The starting design was a nanobody set against a mostly helical surface of a chromosome segregation ATPase from Alcanivorax. All structures and binding changes described here were computational predictions, not experimental observations.

Target sequence: MGHRLLAAAALMMLTTASAWAENEGVPTVKTPDPDRVEAQMEDTIDDIKSYSVEQKNQAMQTARHALDDLDQQITYLQSDIDSKWQDLSQQTRLKKQKALAALKDQQQALEQRYQALQDAGADNWEAAKVQFEQSWQAAKRGWEKLTAPASADDNPS

Starting nanobody: QVQLQESGGGLVQPGGSLRLSCAASGFTVGKYTMSWVRQAPGEGREWVSGIRKISGWTDYADSVKGRFTIARDNVKNTLYLLMDSLKSDDTAVYYCAKSDKYYITENLESFDSWGQGTQVTVSS

A model of the two together, with the target as the first chain:
């Protein structure tokens, strides 16, 4: 019964992102530098690993901000891919669609690990950090796959 | 009220050095992701460097990497850009900018506050 309110909040976030991306009628939204995002994902996990359970509030704030910003970076990248869609080969389109879907699945897994980290106490803090790190690294690999340079098969037409 | 005020610009010869300062009020610089952004004559704004909130992780545009250093001083509530080995291409108005985002980004729409800018001129 309470889950209906949470679904409404999620829909509002998606609506806001869509409206923002098309505001000026400009065909291209400025995209993030994929390597800069990846480097920051790598550095973020070092920050989180450094926090003891006594510093849990700092760890949770860092993780929350990083997850929210990752979501925004994925939104920007999806918009960039959409704007260039007709210039991509069919093979590249399929690869991008699959990589994007996988990355969104890893975002969901990260949200579950974030919650587990928030629920952790002194007795399982380090284990919860390991599980969060594993999911974070999977999302980073998904980002790498999605942003990988186009191959020679983008040339055929 | 949030205010950012840059200083330290000026005229310098190629190969020279400058230190820019950005005095902040109304917020604590260490709690926000801060950036330097420049605008050369007749050009759009170009992100130069950023320092990530809390952790202080730093990054730089390729054009300035190895020559520029961003720093912050939470006691003086001031952001700095230390500029070495200046070139004529570095001539621009330099702005400091504030973001509540965690990641450093080149997307200028992410900045919610800007300073007035300070002119740096590198004459040949």
């Amino acid at each position: 019964m309470g889950h209906r309110l949470l679904a409404a909040a999620a829909l509002m976030m998606l609506t806001t992102a869509s409206a923002w991306a098309e505001n000026e009628g400009v065909p291209t939204v400025k995209t993030p530098d994929p390597d800069r995002v990846e480097a920051q994902m790598e550095d973020t996990i070092d920050d989180i690993k450094s926090y003891s359970v006594e510093q849990k509030n700092q760890a949770m704030q860092t993780a929350r901000h990083a997850l929210d910003d990752l979501d925004q970076q994925i939104t920007y990248l999806q918009s960039d891919i959409d704007s260039k869609w007709q210039d991509l080969s069919q093979q590249t389109r399929l690869k991008k669609q699959k990589a994007l879907a996988a990355l969104k699945d890893q975002q969901q897994a990260l949200e579950q690990r974030y919650q587990a980290l928030q629920d952790a106490g002194a007795d399982n803090w380090e284990a919860a950090k390991v599980q969060f790190e594993q999911s974070w690294q999977a999302a980073k690999r998904g980002w790498e796959k999605l942003t990988a340079p186009a191959s020679a098969d983008d040339n055929p037409s | 009220q949030v205010q950012l005020q840059e200083s330290g610009g000026g005229l310098v010869q190629p190969g020279g050095s400058l230190r820019l300062s950005c005095a902040a009020s109304g917020f604590t610089v260490g709690k926000y992701t801060m950036s330097w952004v420049r605008q050369a004559p007749g050009e759009g704004r170009e992100w130069v460097s950023g320092i990530r909130k809390i952790s202080g992780w730093t990054d730089y545009a390729d054009s300035v990497k190895g020559r520029f250093t961003i720093a912050r001083d939470n006691v003086k509530n001031t952001l700095y850009l230390l500029m070495d080995s200046l070139k004529s291409d570095d001539t621009a108005v330099y702005y400091c900018a504030k973001s509540d985002k965690y990641y450093i980004t080149e997307n200028l729409e992410s900045f919610d506050s800007w300073g007035q800018g300070t002119q740096v001129t590198v004459s040949s």

Residues are numbered sequentially along each chain, not by an antibody scheme. In the binder's CDR2, Arg52 formed salt bridges with target Asp43 and Asp47, Trp57 lay against the same helix, and Asp59 paired with target Arg36. In CDR3, Tyr102 and Tyr103 reached target residues from Gln40 to Gln73, and their backbones hydrogen-bonded to target Asp69.

## Mutant 1: positions 57, 101, 107 and 112

Trp57 to Phe in CDR2, with Lys101 to Tyr, Asn107 to Pro and Asp112 to Thr in CDR3, left the modelled interface about as good as before. Phe57 kept tryptophan's packing on target Ala39, Gln40 and Asp43. Positions 101 and 107 traded hydrogen bonds to target Gln72 and Tyr76 for packing, while position 112 made no steady contact. Gains and losses may have cancelled, and the starting design was retained.

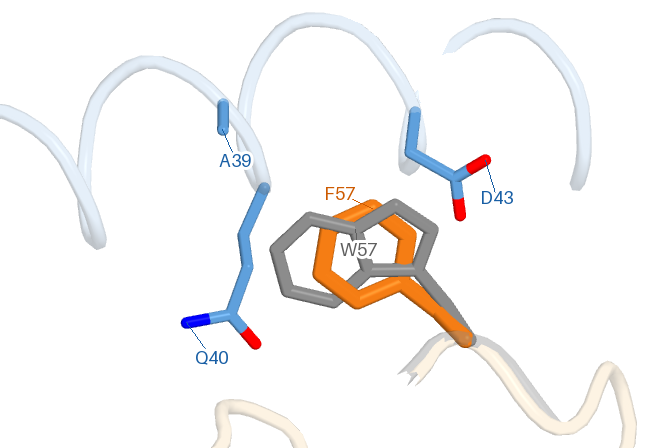
Trp57 to Phe, with the old binder overlaid on the new pose, shows the old side chain in gray, the new in orange, and target Ala39, Gln40 and Asp43 in blue. Throughout, dashed lines are the polar contacts of just the one model drawn; the text follows the consensus of the predictions, so the two can differ.

## Mutant 2: Arg52 to Asn

With Arg52 to Asn in CDR2, the modelled interface deteriorated sharply. Besides its salt bridges, arginine had hydrogen-bonded to the backbone of target Gln40. The mutant could not be placed reliably, but a short, neutral amide probably could not replace those interactions.

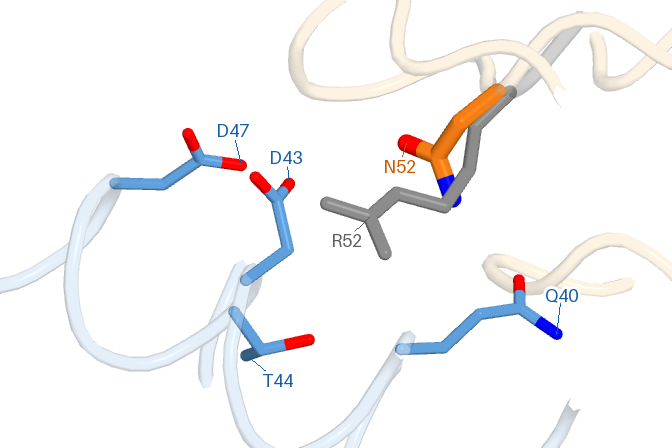
Arg52 to Asn is overlaid on the earlier pose beside target Gln40, Asp43 and Asp47.

## Mutant 3: Val29 to Phe

Val29 to Phe in CDR1 was expected to give a much weaker binder. Valine had no steady target contact and the mutant's pose was uncertain, so contacts did not explain the loss. The larger ring may have disturbed the nanobody's own loop packing.

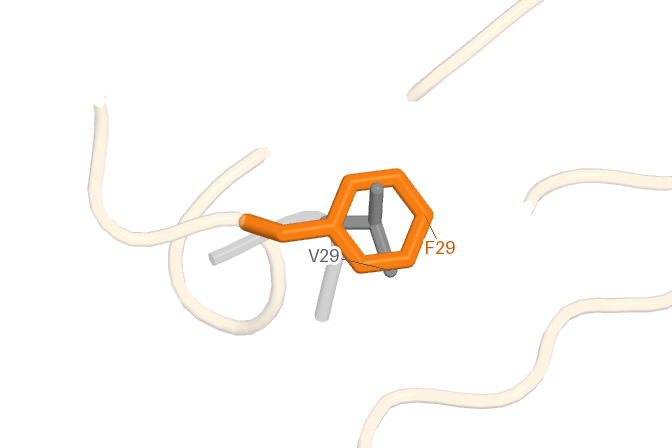
Val29 to Phe is overlaid on the earlier pose, with no target residue close enough to draw.

## Mutant 4: Arg52 to Ser

Changing Arg52 to Ser caused a large deterioration of the modelled interface, and no dependable pose emerged. Like asparagine, serine lacks the reach and positive charge that apparently suited target Asp43 and Asp47.

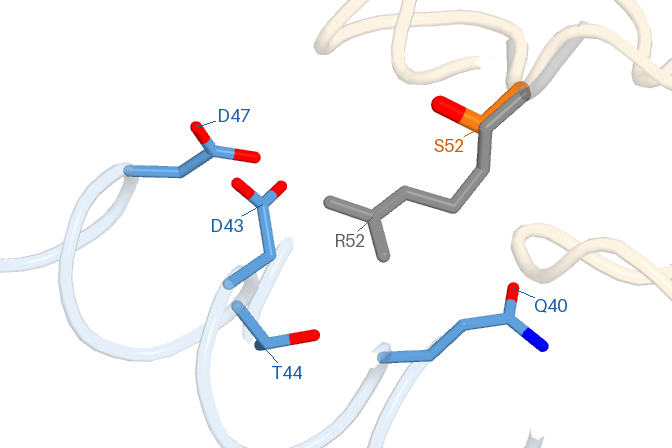
Arg52 to Ser appears on the earlier pose with target Gln40, Asp43 and Asp47.

## Mutant 5: Trp57 to Lys

The CDR2 mutant Trp57 to Lys was expected to be a weaker binder, and its placement was uncertain. Although acidic target residues lay nearby, a flexible, charged chain was presumably a poor substitute for a flat ring covering target Ala39, Gln40 and Asp43.

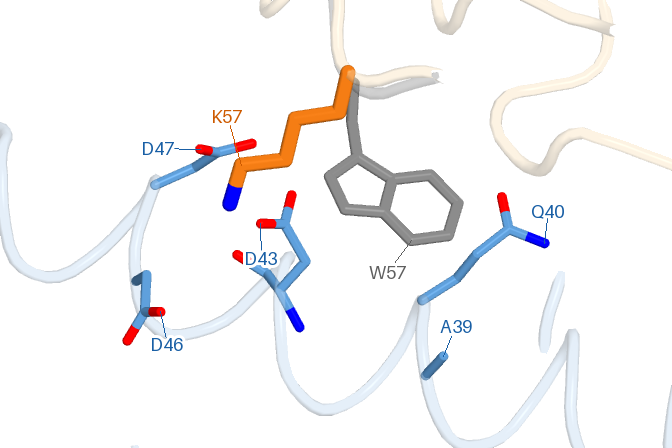
Trp57 to Lys is superimposed on the earlier pose near target Ala39, Gln40, Asp43 and Asp47.

## Mutant 6: Tyr103 to Asp

The modelled interface deteriorated greatly with Tyr103 to Asp in CDR3. Tyrosine had nestled among target Gln40, Ala66, Asp69, Leu70 and Gln73, whereas the mutant had no reliable pose. Aspartate likely sacrificed that packing and brought a negative charge close to target Asp69.

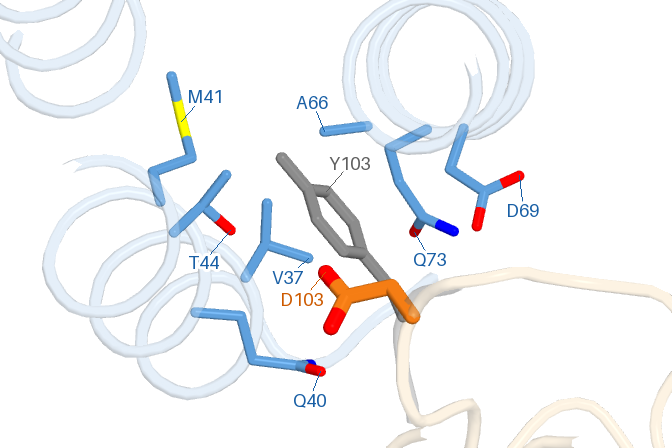
Tyr103 to Asp is overlaid on the earlier pose among target Gln40, Ala66, Asp69 and Gln73.

## Mutant 7: Tyr103 to Phe

Tyr103 to Phe improved the modelled interface, and this mutant became the best design so far. The ring still met target Gln40, Asp69 and Gln73, but touched Trp136 instead of Ala66 and Leu70. Its backbone bond to target Asp69 survived, although binder Tyr60 lost its own to target Arg36. This partly nonpolar site seemed to prefer a ring without a hydroxyl, which is costly to bury unpaired.

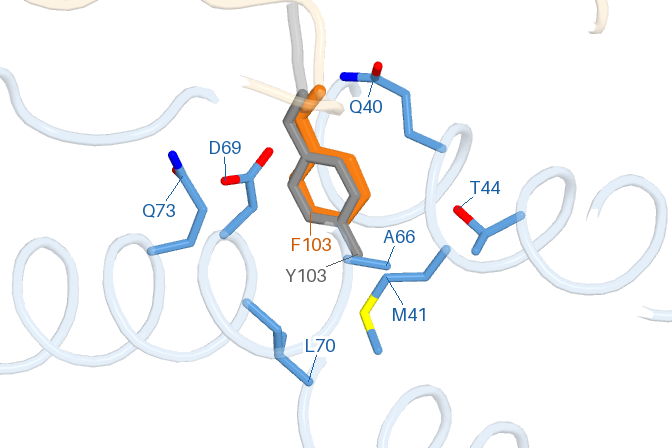
Tyr103 to Phe is shown with target Gln40, Asp69, Leu70 and Gln73.

## Mutant 8: Lys101 to Gln

Lys101 to Gln in CDR3 made little difference to predicted binding and was not kept. In the Phe103 design, lysine rested against target Asp69, and glutamine did likewise, suggesting that the charge mattered little. Binder Tyr102 lost its hydrogen bond to target Asp47 without evident cost.

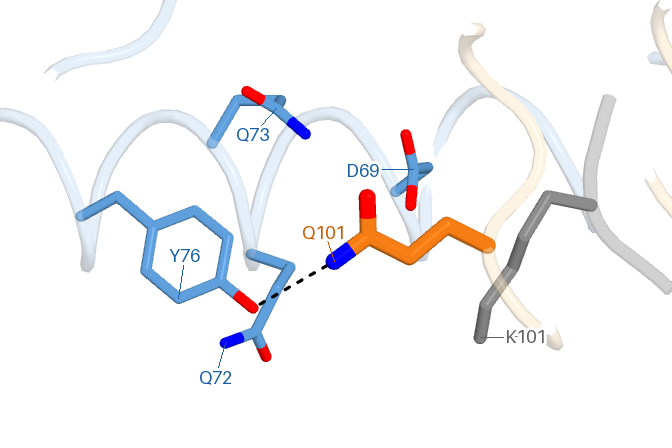
Lys101 to Gln is shown beside target Asp69, Gln72, Gln73 and Tyr76.

## Mutant 9: Phe103 to Gln

A far weaker binder was expected from Phe103 to Gln. No trustworthy pose was found, and the flexible, polar side chain probably could not reproduce the ring's fit against target Gln40, Asp69, Gln73 and Trp136.

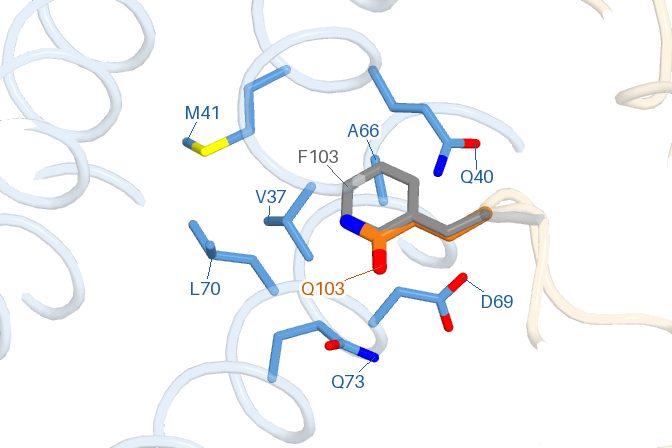
Phe103 to Gln appears on the earlier pose among target Gln40, Asp69, Leu70 and Gln73.

## Mutant 10: Lys101 to Asn

After Lys101 to Asn, the modelled interface was essentially unchanged, so lysine stayed. The shorter amide also leaned on target Asp69, again implying a tolerant position.

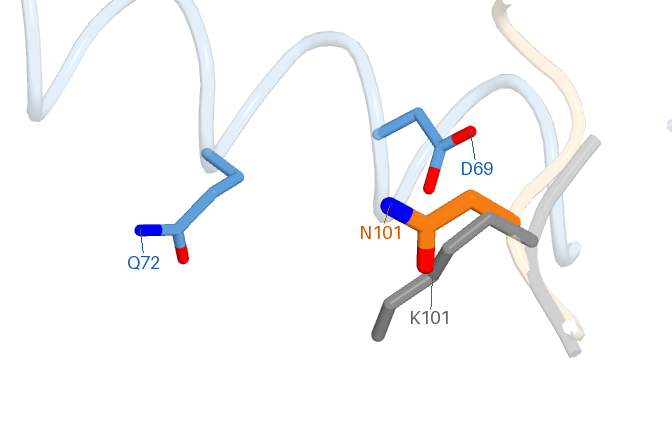
Lys101 to Asn is shown next to target Asp69 and Gln72.

## Mutant 11: Asn107 to Phe

Asn107 to Phe in CDR3 was expected to give a stronger binder and joined Phe103 in the best design so far. Asparagine had only grazed target Lys30 and Tyr76 in the preceding design. Phenylalanine lay against both, as well as Thr31 and Pro32 of the target loop, and binder Glu109 gained a hydrogen bond to target Tyr76. The ring plausibly filled space between loop and helix.

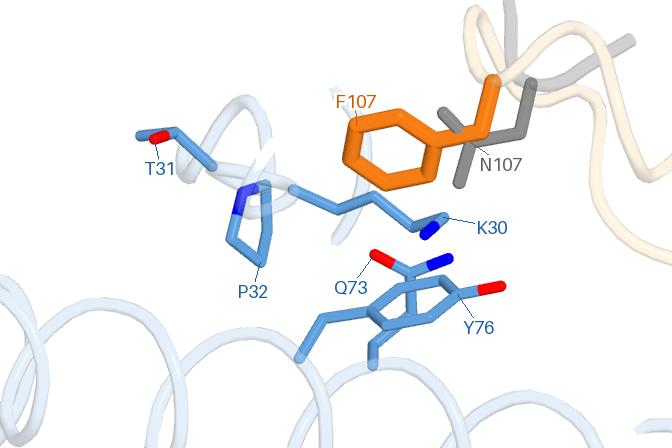
Asn107 to Phe is shown with target Lys30, Thr31, Pro32 and Tyr76.

## Mutant 12: Tyr102 to Ala

Predicted binding held roughly steady with Tyr102 to Ala in CDR3, which was not carried forward. Alanine kept the contact with target His65 and the backbone bond to Asp69, but lost target Thr44, Asp47, Thr62 and Ala66. The pose shifted, and binder Arg52 exchanged its salt bridge to target Asp47 for hydrogen bonds to Gln40 and Thr44. That rearrangement may have offset the missing ring.

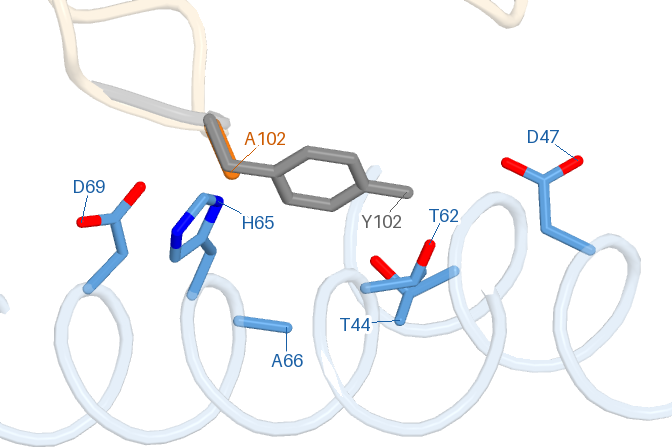
Tyr102 to Ala is shown among target Thr44, Asp47, His65 and Asp69.

## Mutant 13: positions 57, 102, 110 and 112

When Trp57 to Phe in CDR2 was combined with Tyr102 to Phe, Ser110 to Thr and Asp112 to Thr in CDR3, the modelled interface improved. All four entered the best design so far. Phe57 preserved the earlier packing, and positions 110 and 112 still lacked steady target contacts. Phe102 gave up the hydrogen bond to target Asp47 but added packing against Asp69 and a backbone bond to His65. Elsewhere, binder Arg52 and Ser55 gained hydrogen bonds to target Gln40 and Asp43, respectively, and binder Asp59 settled against target Arg36. No single replacement could be credited.

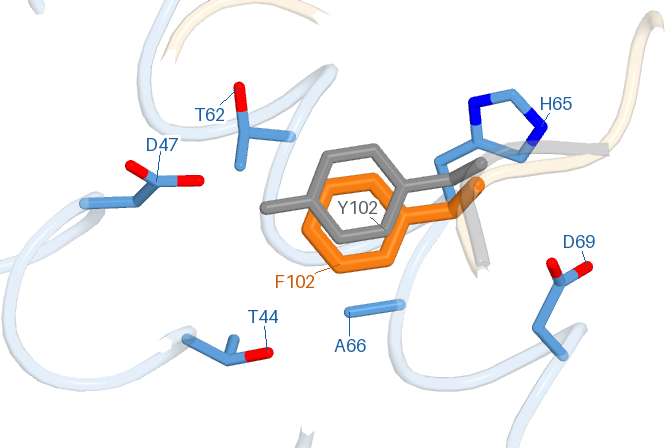
Tyr102 to Phe is shown among target Thr44, Asp47, Thr62, His65, Ala66 and Asp69.

## Mutant 14: positions 55, 59, 102 and 103

Ser55 to Thr and Asp59 to Ile in CDR2, together with Phe102 to Tyr and Phe103 to Tyr in CDR3, were expected to make a much weaker binder. Its pose was unresolved. Isoleucine could not keep the salt bridge to target Arg36, threonine may have disturbed the hydrogen bond to target Asp43, and both rings regained hydroxyls. These effects could not be separated.

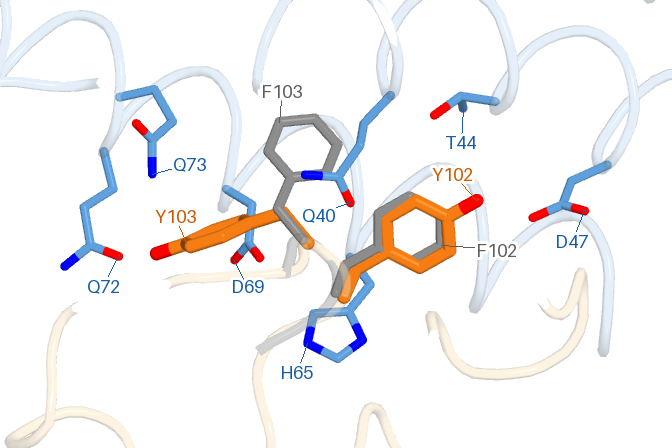
Phe102 to Tyr and Phe103 to Tyr are overlaid on the earlier pose near target Gln40, Asp47, His65 and Asp69.

## Mutant 15: Arg52 to His

Arg52 to His made the modelled interface deteriorate severely. Histidine only brushed target Gln40 and Asp47, losing arginine's salt bridges and hydrogen bond, probably because it is shorter and mostly uncharged. New contacts from binder Phe103 to target Met41 and binder Ile104 to target Arg36 did not compensate.

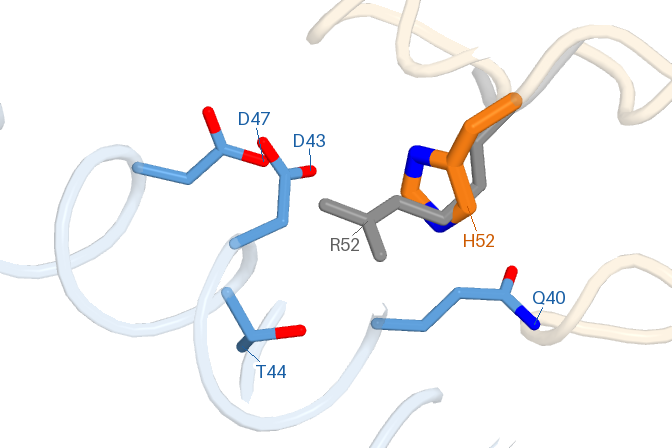
Arg52 to His is shown beside target Gln40, Asp43, Thr44 and Asp47.

## Mutant 16: Phe103 to Arg

With Phe103 to Arg, the nanobody was expected to be a far weaker binder and could not be positioned with confidence. The ring had sat against target Gln40, Asp69, Leu70 and Gln73. Despite the nearby acid, this site apparently suited a nonpolar ring better than a positive charge.

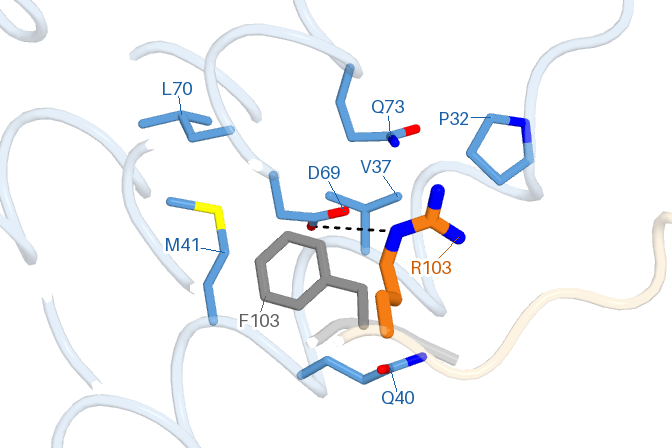
Phe103 to Arg appears on the earlier pose among target Gln40, Met41, Asp69 and Leu70.

## The resulting design

Mutant 13 was the best overall, carrying Trp57 to Phe, Tyr102 to Phe, Tyr103 to Phe, Asn107 to Phe, Ser110 to Thr and Asp112 to Thr. Its interface was predicted with confidence, and it was expected to be a much stronger binder than the starting design.

Final nanobody: QVQLQESGGGLVQPGGSLRLSCAASGFTVGKYTMSWVRQAPGEGREWVSGIRKISGFTDYADSVKGRFTIARDNVKNTLYLLMDSLKSDDTAVYYCAKSDKFFITEFLETFTSWGQGTQVTVSS

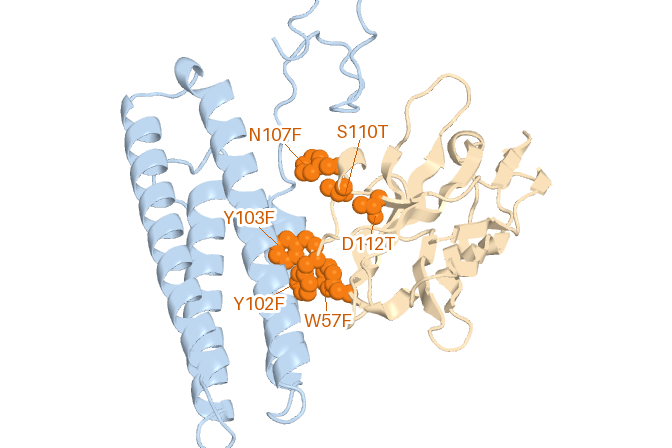
The final complex is shown with the target in pale blue, the binder in pale orange and side chains that differ from the start as orange spheres.

Against this target, the predictions favored a charged anchor alongside aromatic packing. Binder position 52 called for arginine facing target Asp43 and Asp47. Phenylalanine did best at position 103, between target Gln40 and Asp69, and helped at 107, between the target loop and Tyr76. Either ring tested served at 57. Phe102 belonged to the best combination, although alanine could stand in for tyrosine there, and position 101 tolerated neutral amides.

The predictions disfavored shorter, neutral residues at binder position 52, charged or amide side chains at 103, lysine at 57 and a bulky ring at 29. Keeping binder Asp59 opposite target Arg36 also seemed prudent, though it was never replaced alone.